Biochemist: I'd like to take the candidates one at a time and guess each outcome before you answer. The target is the ASCH domain-containing protein from Vibrio cholerae, and the binder is a nanobody; each chain is numbered sequentially as shown. Structures and binding changes alike are computed, not measured: each change reflects how favorably a structure prediction model judges that variant's interface.

Target: DLLLRGEKRASCSLEYWYSQKGELMPQVGHLQVVTNWDGKPICIIEITSVSKCQYNQVSEDFAASEGEGDKSLAWWQEAHRNFFSRECHELGIEFREDMLLVLEHFKVVYH

Starting nanobody: QVQLVESGGGLVQPGRSLRLSCAASGYSIGDRRMAWYRQAPGKQRELVASIRPYYMANYADSVKGRFTISRDNGKNTVYLQMNSLKPEDTAVYYCNVLGTDYWGQGTQVTVSS

Predicted starting complex, target first:
């Protein structure tokens, strides 16, 4: 819903997934199908930029671009600390606030 | 106890379709990265498709446009729709909770005339 209204224009993931776990790195120009919780397709996005940034150096502008919560950096930090800590636990690694993230921007190209 | 059970494999002719299912029990997949891998005889296991919570599916180049990964969190199940199958797709297909040792036992897909 946020995505379709243009409020969510970015996402991020631990870089660890790409460097250590063999996930496919996002590339500018790639199209991806977005689904709801039940797995039903809702739109197609196109990746417009890919960059890397440490968790503790994420900007207020990026947090606002993710569009979640109240769009503040503080909200983004709390939510993502919780999310990444759980991922790290399952991955068998320690969460650190200086961990590298892959930041993605995108636009909706079909819905 | 965590179980992933794959199903839907079989022998099909080139150009046909199959839909694989991976039913999870003892583990909620809803906010987890899920993946399908495959392993052909004599080859290393390779990532075919992955899906993040809510969105952001990714595919190996060899299957883009032909395969679609999806999930139904209400059924705690991940799917792989495989269209336009080729003999090169012959492999055992495995479901995985990405980043963990939780694997299914695999389902055989054979594409042959």
């Amino acid at each position: 819903d946020l995505l379709l209204r243009g409020e969510k224009r970015a996402s991020c993931s631990l870089e660890y997934w790409y460097s250590q776990k063999g996930e496919l790195m996002p590339q500018v120009g790639h199209l991806q199908v977005v689904t709801n919780w039940d797995g039903k397709p809702i739109c197609i996005i196109e990746i417009t930029s890919v960059s890397k940034c440490q968790y503790n150096q994420v900007s207020e502008d990026f947090a606002a671009s993710e569009g979640e919560g109240d769009k503040s950096l503080a909200w983004w930090q709390e939510a993502h600390r919780n999310f990444f800590s759980r991922e790290c636990h399952e991955l068998g690694i320690e969460f650190r606030e200086d961990m590298l993230l892959v930041l993605e921007h995108f636009k909706v190209v079909y819905h | 106890q965590v179980q992933l059970v794959e199903s839907g494999g079989g022998l099909v002719q080139p150009g046909r379709s199959l839909r694989l299912s991976c039913a999870a029990s003892g583990y909620s997949i809803g906010d987890r990265r899920m993946a399908w891998y495959r392993q052909a005889p004599g080859k290393q296991r390779e990532l075919v498709a992955s899906i993040r919570p809510y969105y952001m599916a990714n595919y190996a180049d060899s299957v883009k446009g032909r395969f679609t990964i999806s999930r139904d969190n209400g059924k705690n199940t991940v799917y792989l729709q495989m269209n336009s199958l080729k003999p090169e797709d012959t492999a055992v297909y495995y479901c995985n909770v990405l980043g963990t040792d939780y694997w299914g036992q695999g389902t055989q897909v054979t594409v042959s005339s």

The first candidate combines P53->N in CDR2 with L98->G in CDR3. Would it bind the target better or worse than the starting design?

Structural biologist: The starting design has no trustworthy modelled pose, so the old contacts of P53 and L98 are unknown. The pair is predicted to bind better, and both changes are carried forward. N53 now hydrogen-bonds to target S11, while G98 only grazes W17 and L91. Asparagine offers a polar group that proline's side chain lacks, which may help, but the two effects can't be separated.

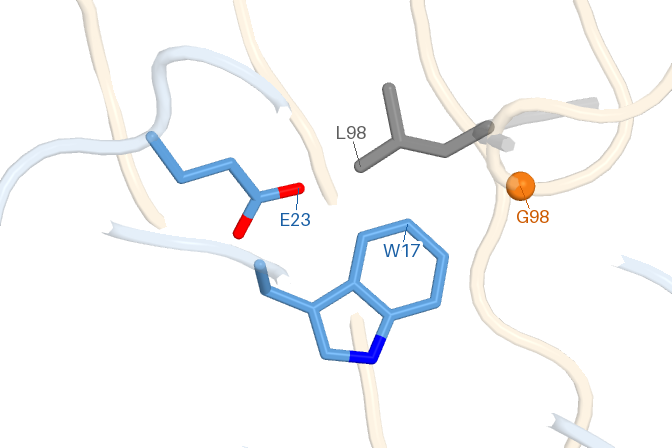
L98->G in close-up, with the old side chain in gray, the new one in orange, and target residues W17 and E23 in blue. In every panel, a dashed line is a polar contact in that particular model; the text goes by what most predictions agree on, which may be fewer bonds.

Biochemist: Next are Y27->Q in CDR1 and R52->S in CDR2. Y27 hydrogen-bonds to target E90; R52 lies against S13 and forms a salt bridge with E104. Do these changes impair binding?

Structural biologist: Yes, binding is predicted to be impaired, and by a large margin. The model no longer settles on a reliable pose, so there are no new contacts to read. Serine can't replace arginine's charge near E104, a possible factor, but the pair leaves the cause open.

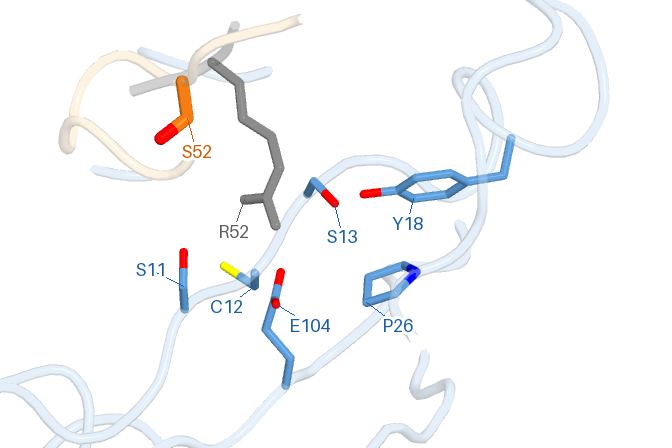
R52->S, shown with target residues S11, C12, S13, Y18, P26 and E104.

Biochemist: Now R32->H in CDR1 with N58->D in CDR2. R32 pairs with E90 in a salt bridge and also rests against R86, despite their like charges. N58's side chain hydrogen-bonds to the backbone of L24 and touches that residue. Should this candidate be considered a downgrade from the best design so far?

Structural biologist: Yes, a downgrade, by a plain predicted margin. Confidence in the pose is lost. Histidine is mostly uncharged at neutral pH, so a weaker attraction to E90 is a likely contributor, though N58->D may matter too.

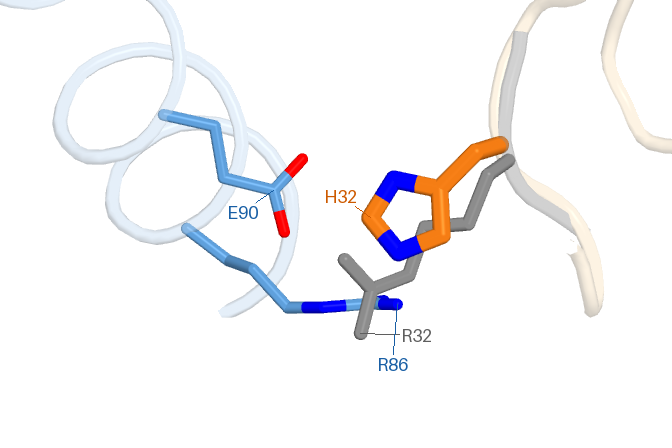
R32->H, shown with target residues R86 and E90.

Biochemist: The next candidate has R33->M in CDR1 and Y55->A in CDR2. R33 sits against W17 and forms a salt bridge with E23, while Y55 covers V34. Should I prioritize it when choosing which binders to make?

Structural biologist: No, deprioritize it; predicted binding falls sharply, and no dependable pose remains. Methionine has no charge to offer E23, and alanine is far smaller than tyrosine. Either loss could contribute.

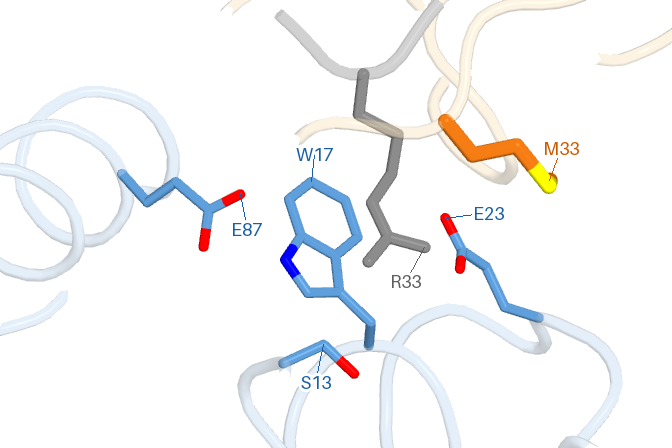
R33->M, shown with target residues S13, W17, E23 and E87.

Biochemist: What about R32->S with N58->H? The old contacts are the ones you'd expect: R32 with E90 and R86, N58 with L24. Better or worse than the best design so far?

Structural biologist: Much worse, according to the prediction, again without a pose to trust. Serine is short and neutral, so it can't maintain the charge pairing with E90. Histidine's effect at 58 can't be isolated.

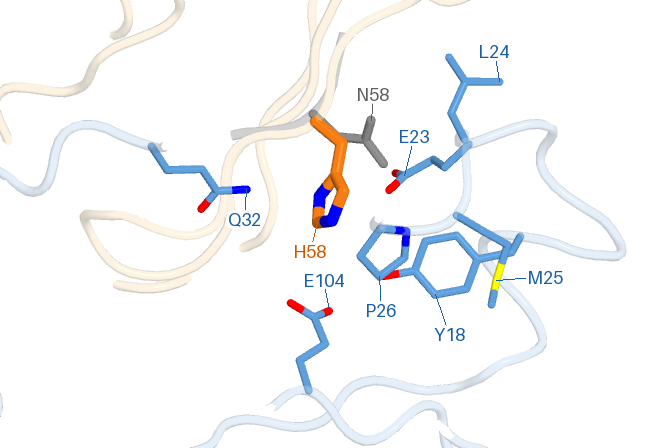
N58->H, shown with target residues Y18, E23, L24, M25, P26, Q32 and E104.

Biochemist: Now R33->H with R52->P. That puts at risk R33's contacts with W17 and E23, and R52's with S13 and E104. Is binding impaired?

Structural biologist: No; binding is predicted to stay essentially intact, and the best design so far is unchanged. H33 still lies against W17 and hydrogen-bonds to E23, while P52 merely brushes E23. Elsewhere, Y27 moves onto E90, Y37 hydrogen-bonds to the backbone of K21, and L47 meets L24, but N53 loses S11 and A57's backbone loses Q32. Histidine's ability to hydrogen-bond may partly stand in for arginine. The R52–E104 salt bridge also looks dispensable in this setting.

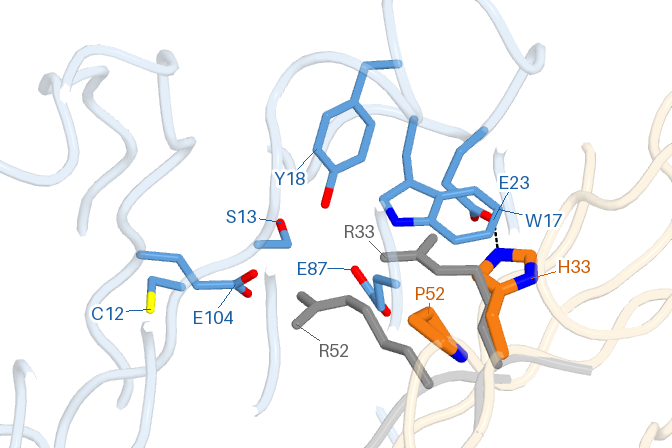
R33->H and R52->P, shown with target residues C12, S13, W17, Y18, E23, E87 and E104.

Biochemist: R33->T comes with Y54->W in CDR2. R33 has its W17 and E23 contacts, and Y54 lies against N36 and W37. Upgrade or downgrade?

Structural biologist: A downgrade, with a large predicted loss and no confident placement of the binder. Threonine removes the positive charge facing E23, the likelier problem, but tryptophan at 54 isn't tested alone.

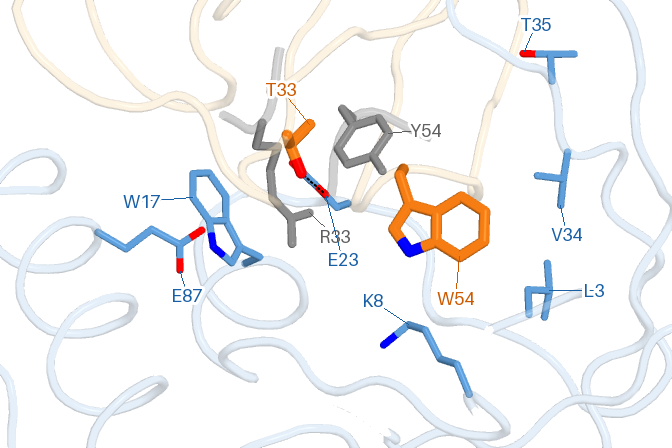
Y54->W and R33->T, shown with target residues L3, K8, W17, E23, V34, T35 and E87.

Biochemist: Next, R33->Y with G99->S in CDR3. R33's contacts are as before, and G99's backbone hydrogen-bonds to K21. Is this one to prioritize?

Structural biologist: No, predicted binding falls, though less drastically than with R33->T and Y54->W. The pose is again unreliable. Tyrosine is aromatic but neutral, so it can't restore the salt bridge with E23. Serine's share is unknown.

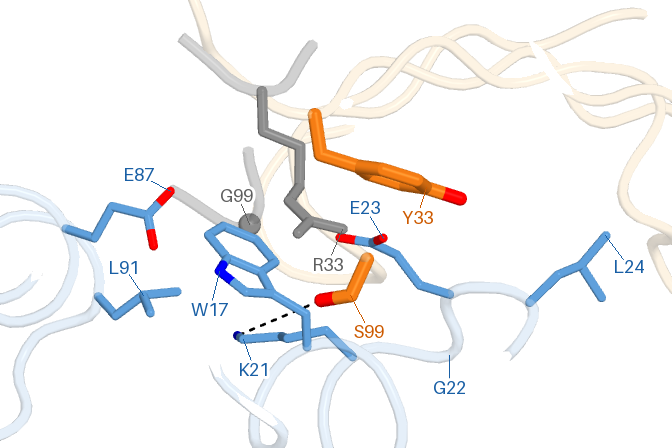
R33->Y and G99->S, shown with target residues W17, K21, G22, E23, L24, E87 and L91.

Biochemist: Then two acids: Y27->D and N53->D. Y27 hydrogen-bonds to E90, and N53 to S11. Better or worse?

Structural biologist: Neither; predicted binding is about the same, so nothing is carried forward. Neither aspartate keeps a lasting target contact. D31 now meets F83 and R52 hydrogen-bonds to S13, while R32 no longer lies against R86. Those gains may offset the losses, suggesting that neither original hydrogen bond is essential.

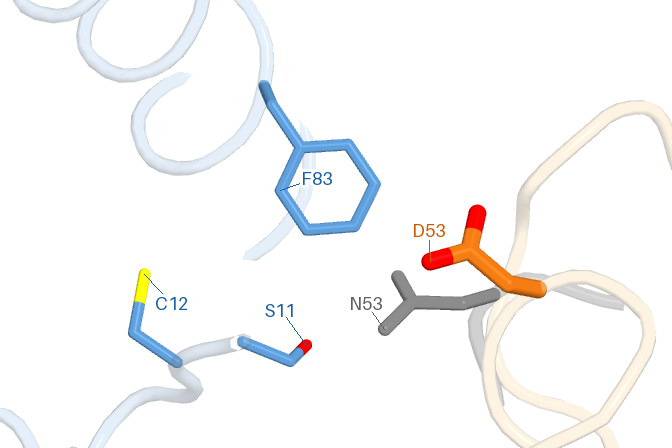
N53->D, shown with target residues S11, C12 and F83.

Biochemist: Next are G30->S in CDR1 and Y55->H in CDR2. G30 makes only marginal contact with W37, and Y55 covers V34. Does this impair binding?

Structural biologist: No, binding is predicted to hold, without improving. S30 makes fuller contact with W37, and H55 still covers V34. D31's backbone gains a hydrogen bond to R86 and M56 reaches Q32, but N53 loses S11 and Y54 loses W37. Histidine also has an aromatic ring, which may be why it's tolerated at 55.

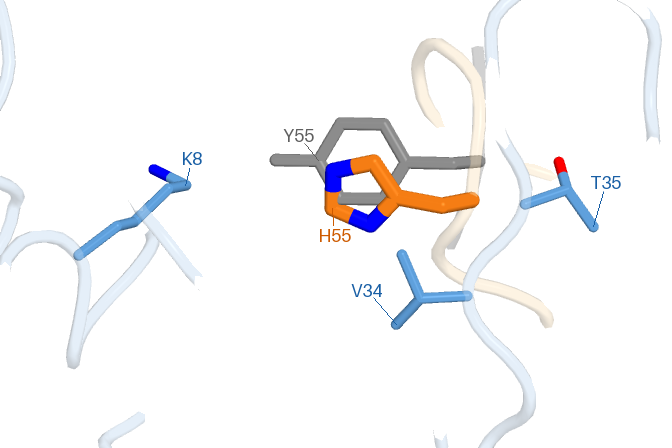
Y55->H, shown with target residues K8, V34 and T35.

Biochemist: Position 32 again: R32->Y, with N58->T. R32 bridges to E90 beside R86, and N58 holds L24. A downgrade?

Structural biologist: Yes, a plain one by prediction, and the pose can't be relied on. Tyrosine adds an aromatic ring but no positive charge for E90. N58->T could also be responsible.

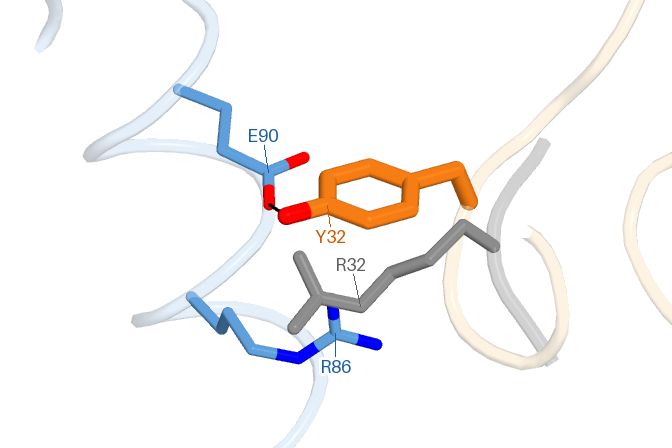
R32->Y, shown with target residues R86 and E90.

Biochemist: Now N53->V with T100->R in CDR3. N53 hydrogen-bonds to S11, and T100 rests against E90. Should I prioritize this pair?

Structural biologist: Yes, prioritize it; predicted binding rises by a large margin, and both changes are carried forward. V53 moves onto F83, and R100 stays against E90. D31 now contacts R86, including through a backbone hydrogen bond, and R33 hydrogen-bonds to S13. In exchange, R52 loses S13, Y54 loses W37 and Y55 loses V34. Valine's greasy side chain suits F83 and arginine's charge suits E90, but the gain can't be divided between them.

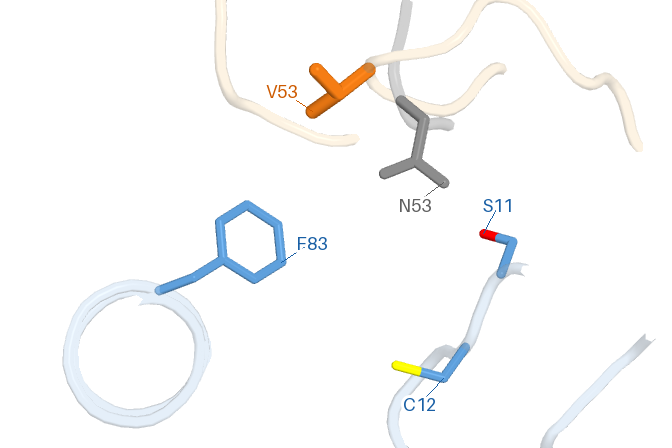
N53->V, shown with target residues S11, C12 and F83.

Biochemist: On that new design, take Y27->V and M56->G in CDR2. Y27 hydrogen-bonds to E90, and M56 sits on I45. Better or worse?

Structural biologist: Better, by a plain predicted margin, so both are carried forward. V27 has no steady target contact, and G56 just skims Q32 and V33. The gains lie elsewhere: R100 forms a salt bridge with E90, S50 meets E23, and Y55 returns to V34. Y54 gives up K8 and E68. Removing methionine's bulk may let neighboring residues settle closer, but the contacts don't prove it.

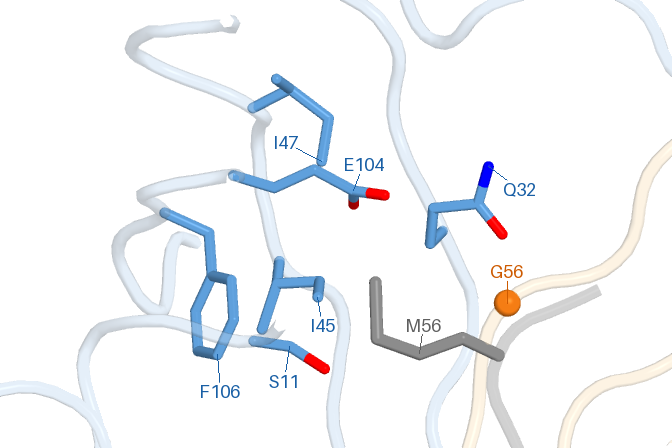
M56->G, shown with target residues S11, Q32, I45, I47, E104 and F106.

Biochemist: Next, G56->V with its neighbor A57->H. G56 only skims Q32 and V33, while A57's backbone hydrogen-bonds to Q32. Is binding impaired?

Structural biologist: Yes, a plain loss is predicted. V56 now lies against Q32 and H57 against V33, and R52 hydrogen-bonds to Y18. But R52 loses S11, L47 loses G22, and S50 loses E23. The added bulk may disturb these neighbors; which change does so is unclear.

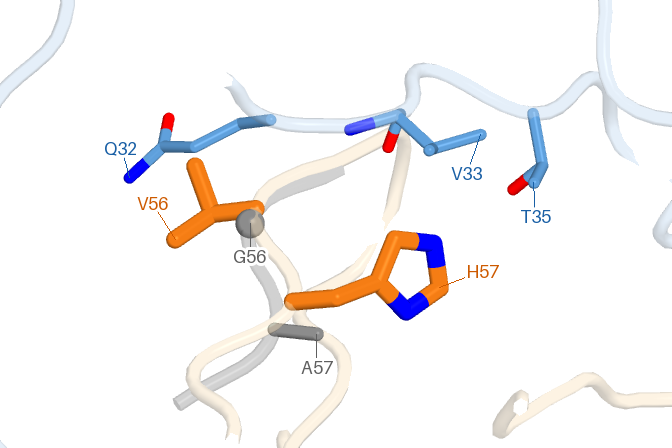
A57->H and G56->V, shown with target residues Q32, V33 and T35.

Biochemist: R32->S returns, now with G99->Y. R32 touches R86 and E90 and keeps its salt bridge with E90; G99 lightly touches W17, K21, E90 and L91. Upgrade or downgrade?

Structural biologist: A downgrade, with a large predicted loss and no credible pose. Serine again lacks the charge for E90. Tyrosine is also much bulkier than glycine, so either change could be at fault.

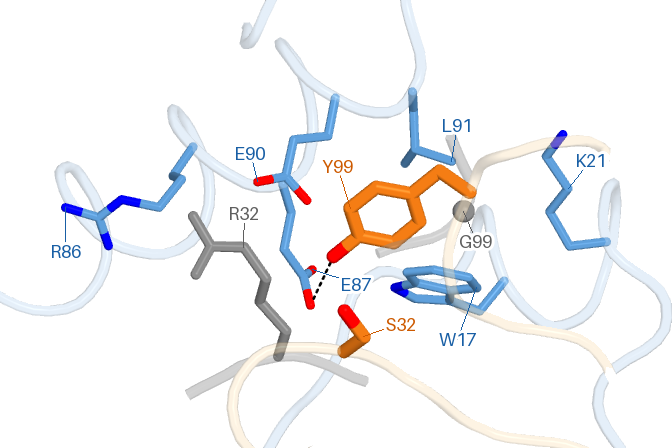
G99->Y and R32->S, shown with target residues W17, K21, R86, E87, E90 and L91.

Biochemist: What about R32->D with S50->Y in CDR2? R32 has the same partners, and S50 hydrogen-bonds to E23. Worth prioritizing?

Structural biologist: No, deprioritize it; predicted binding drops steeply and the pose dissolves. Aspartate puts a negative charge where arginine faced the negative E90, so repulsion is plausible. The large tyrosine at 50 may add to the harm.

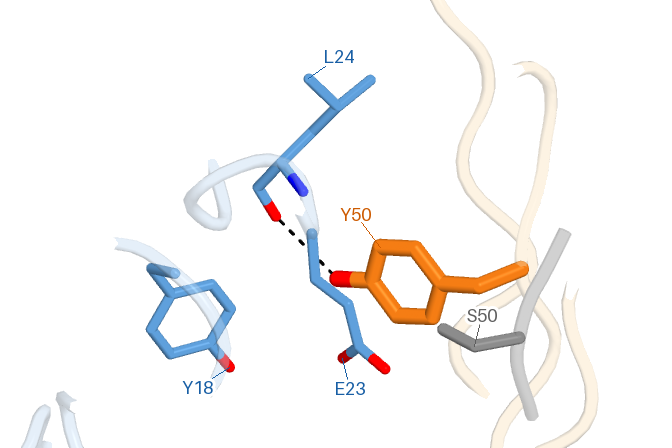
S50->Y, shown with target residues Y18, E23 and L24.

Biochemist: Then R33->I with Y55->D. R33 contacts S13, Y18 and W17 and bridges to E23, while Y55 covers L3, K8, S11, V34, I45 and F106. Better or worse than the best design so far?

Structural biologist: Far worse, the model predicts, with no pose to rely on. Isoleucine can't pair with E23, and a charged aspartate is a poor match for a largely nonpolar surface. The two effects remain entangled.

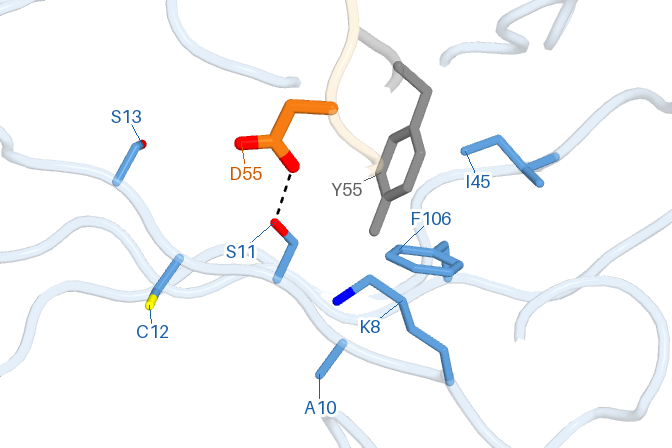
Y55->D, shown with target residues K8, A10, S11, C12, S13, I45 and F106.

Biochemist: That was the last candidate. Which design is best overall?

Structural biologist: The one that gained Y27->V and M56->G. Compared with the start, it carries Y27->V, P53->V, M56->G, L98->G and T100->R. It is predicted to bind far better than the start, with moderate confidence in the modelled interface.

Best design: QVQLVESGGGLVQPGRSLRLSCAASGVSIGDRRMAWYRQAPGKQRELVASIRVYYGANYADSVKGRFTISRDNGKNTVYLQMNSLKPEDTAVYYCNVGGRDYWGQGTQVTVSS

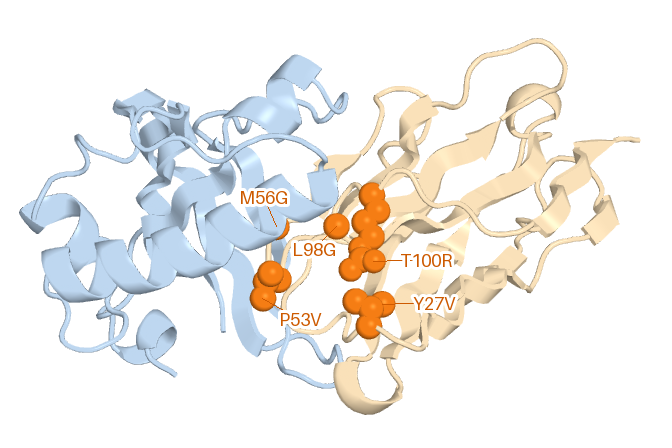
The whole final complex, with the target in pale blue, the binder in pale orange, and the side chains that differ from the start as orange spheres.

Biochemist: So what does this target want from a binder?

Structural biologist: The predictions favor positive charge facing its acidic residues. Arginine at 32 pairs with E90, and every replacement tried there scores worse, though always alongside another change. Arginine at 33 pairs with E23; only histidine, which keeps a hydrogen bond, is tolerated. Arginine at 100 adds a second partner for E90.

Position 55 favors an aromatic ring over the patch around V34, I45 and F106: histidine holds up, while alanine and aspartate appear only in losing pairs. Valine at 53 suits F83, and asparagine at 58 is best kept for L24, although its replacements were always paired with changes at 32.

Small residues look safest at 50, 56 and 99, where bulkier ones appear only in losing pairs. Position 27 is more forgiving, since its hydrogen bond to E90 can go. Position 52 is unsettled: arginine reaches S11, S13 and E104, yet proline was tolerated once. Above all, avoid giving up the charges at 32 and 33, or placing an acid at 32 or 55.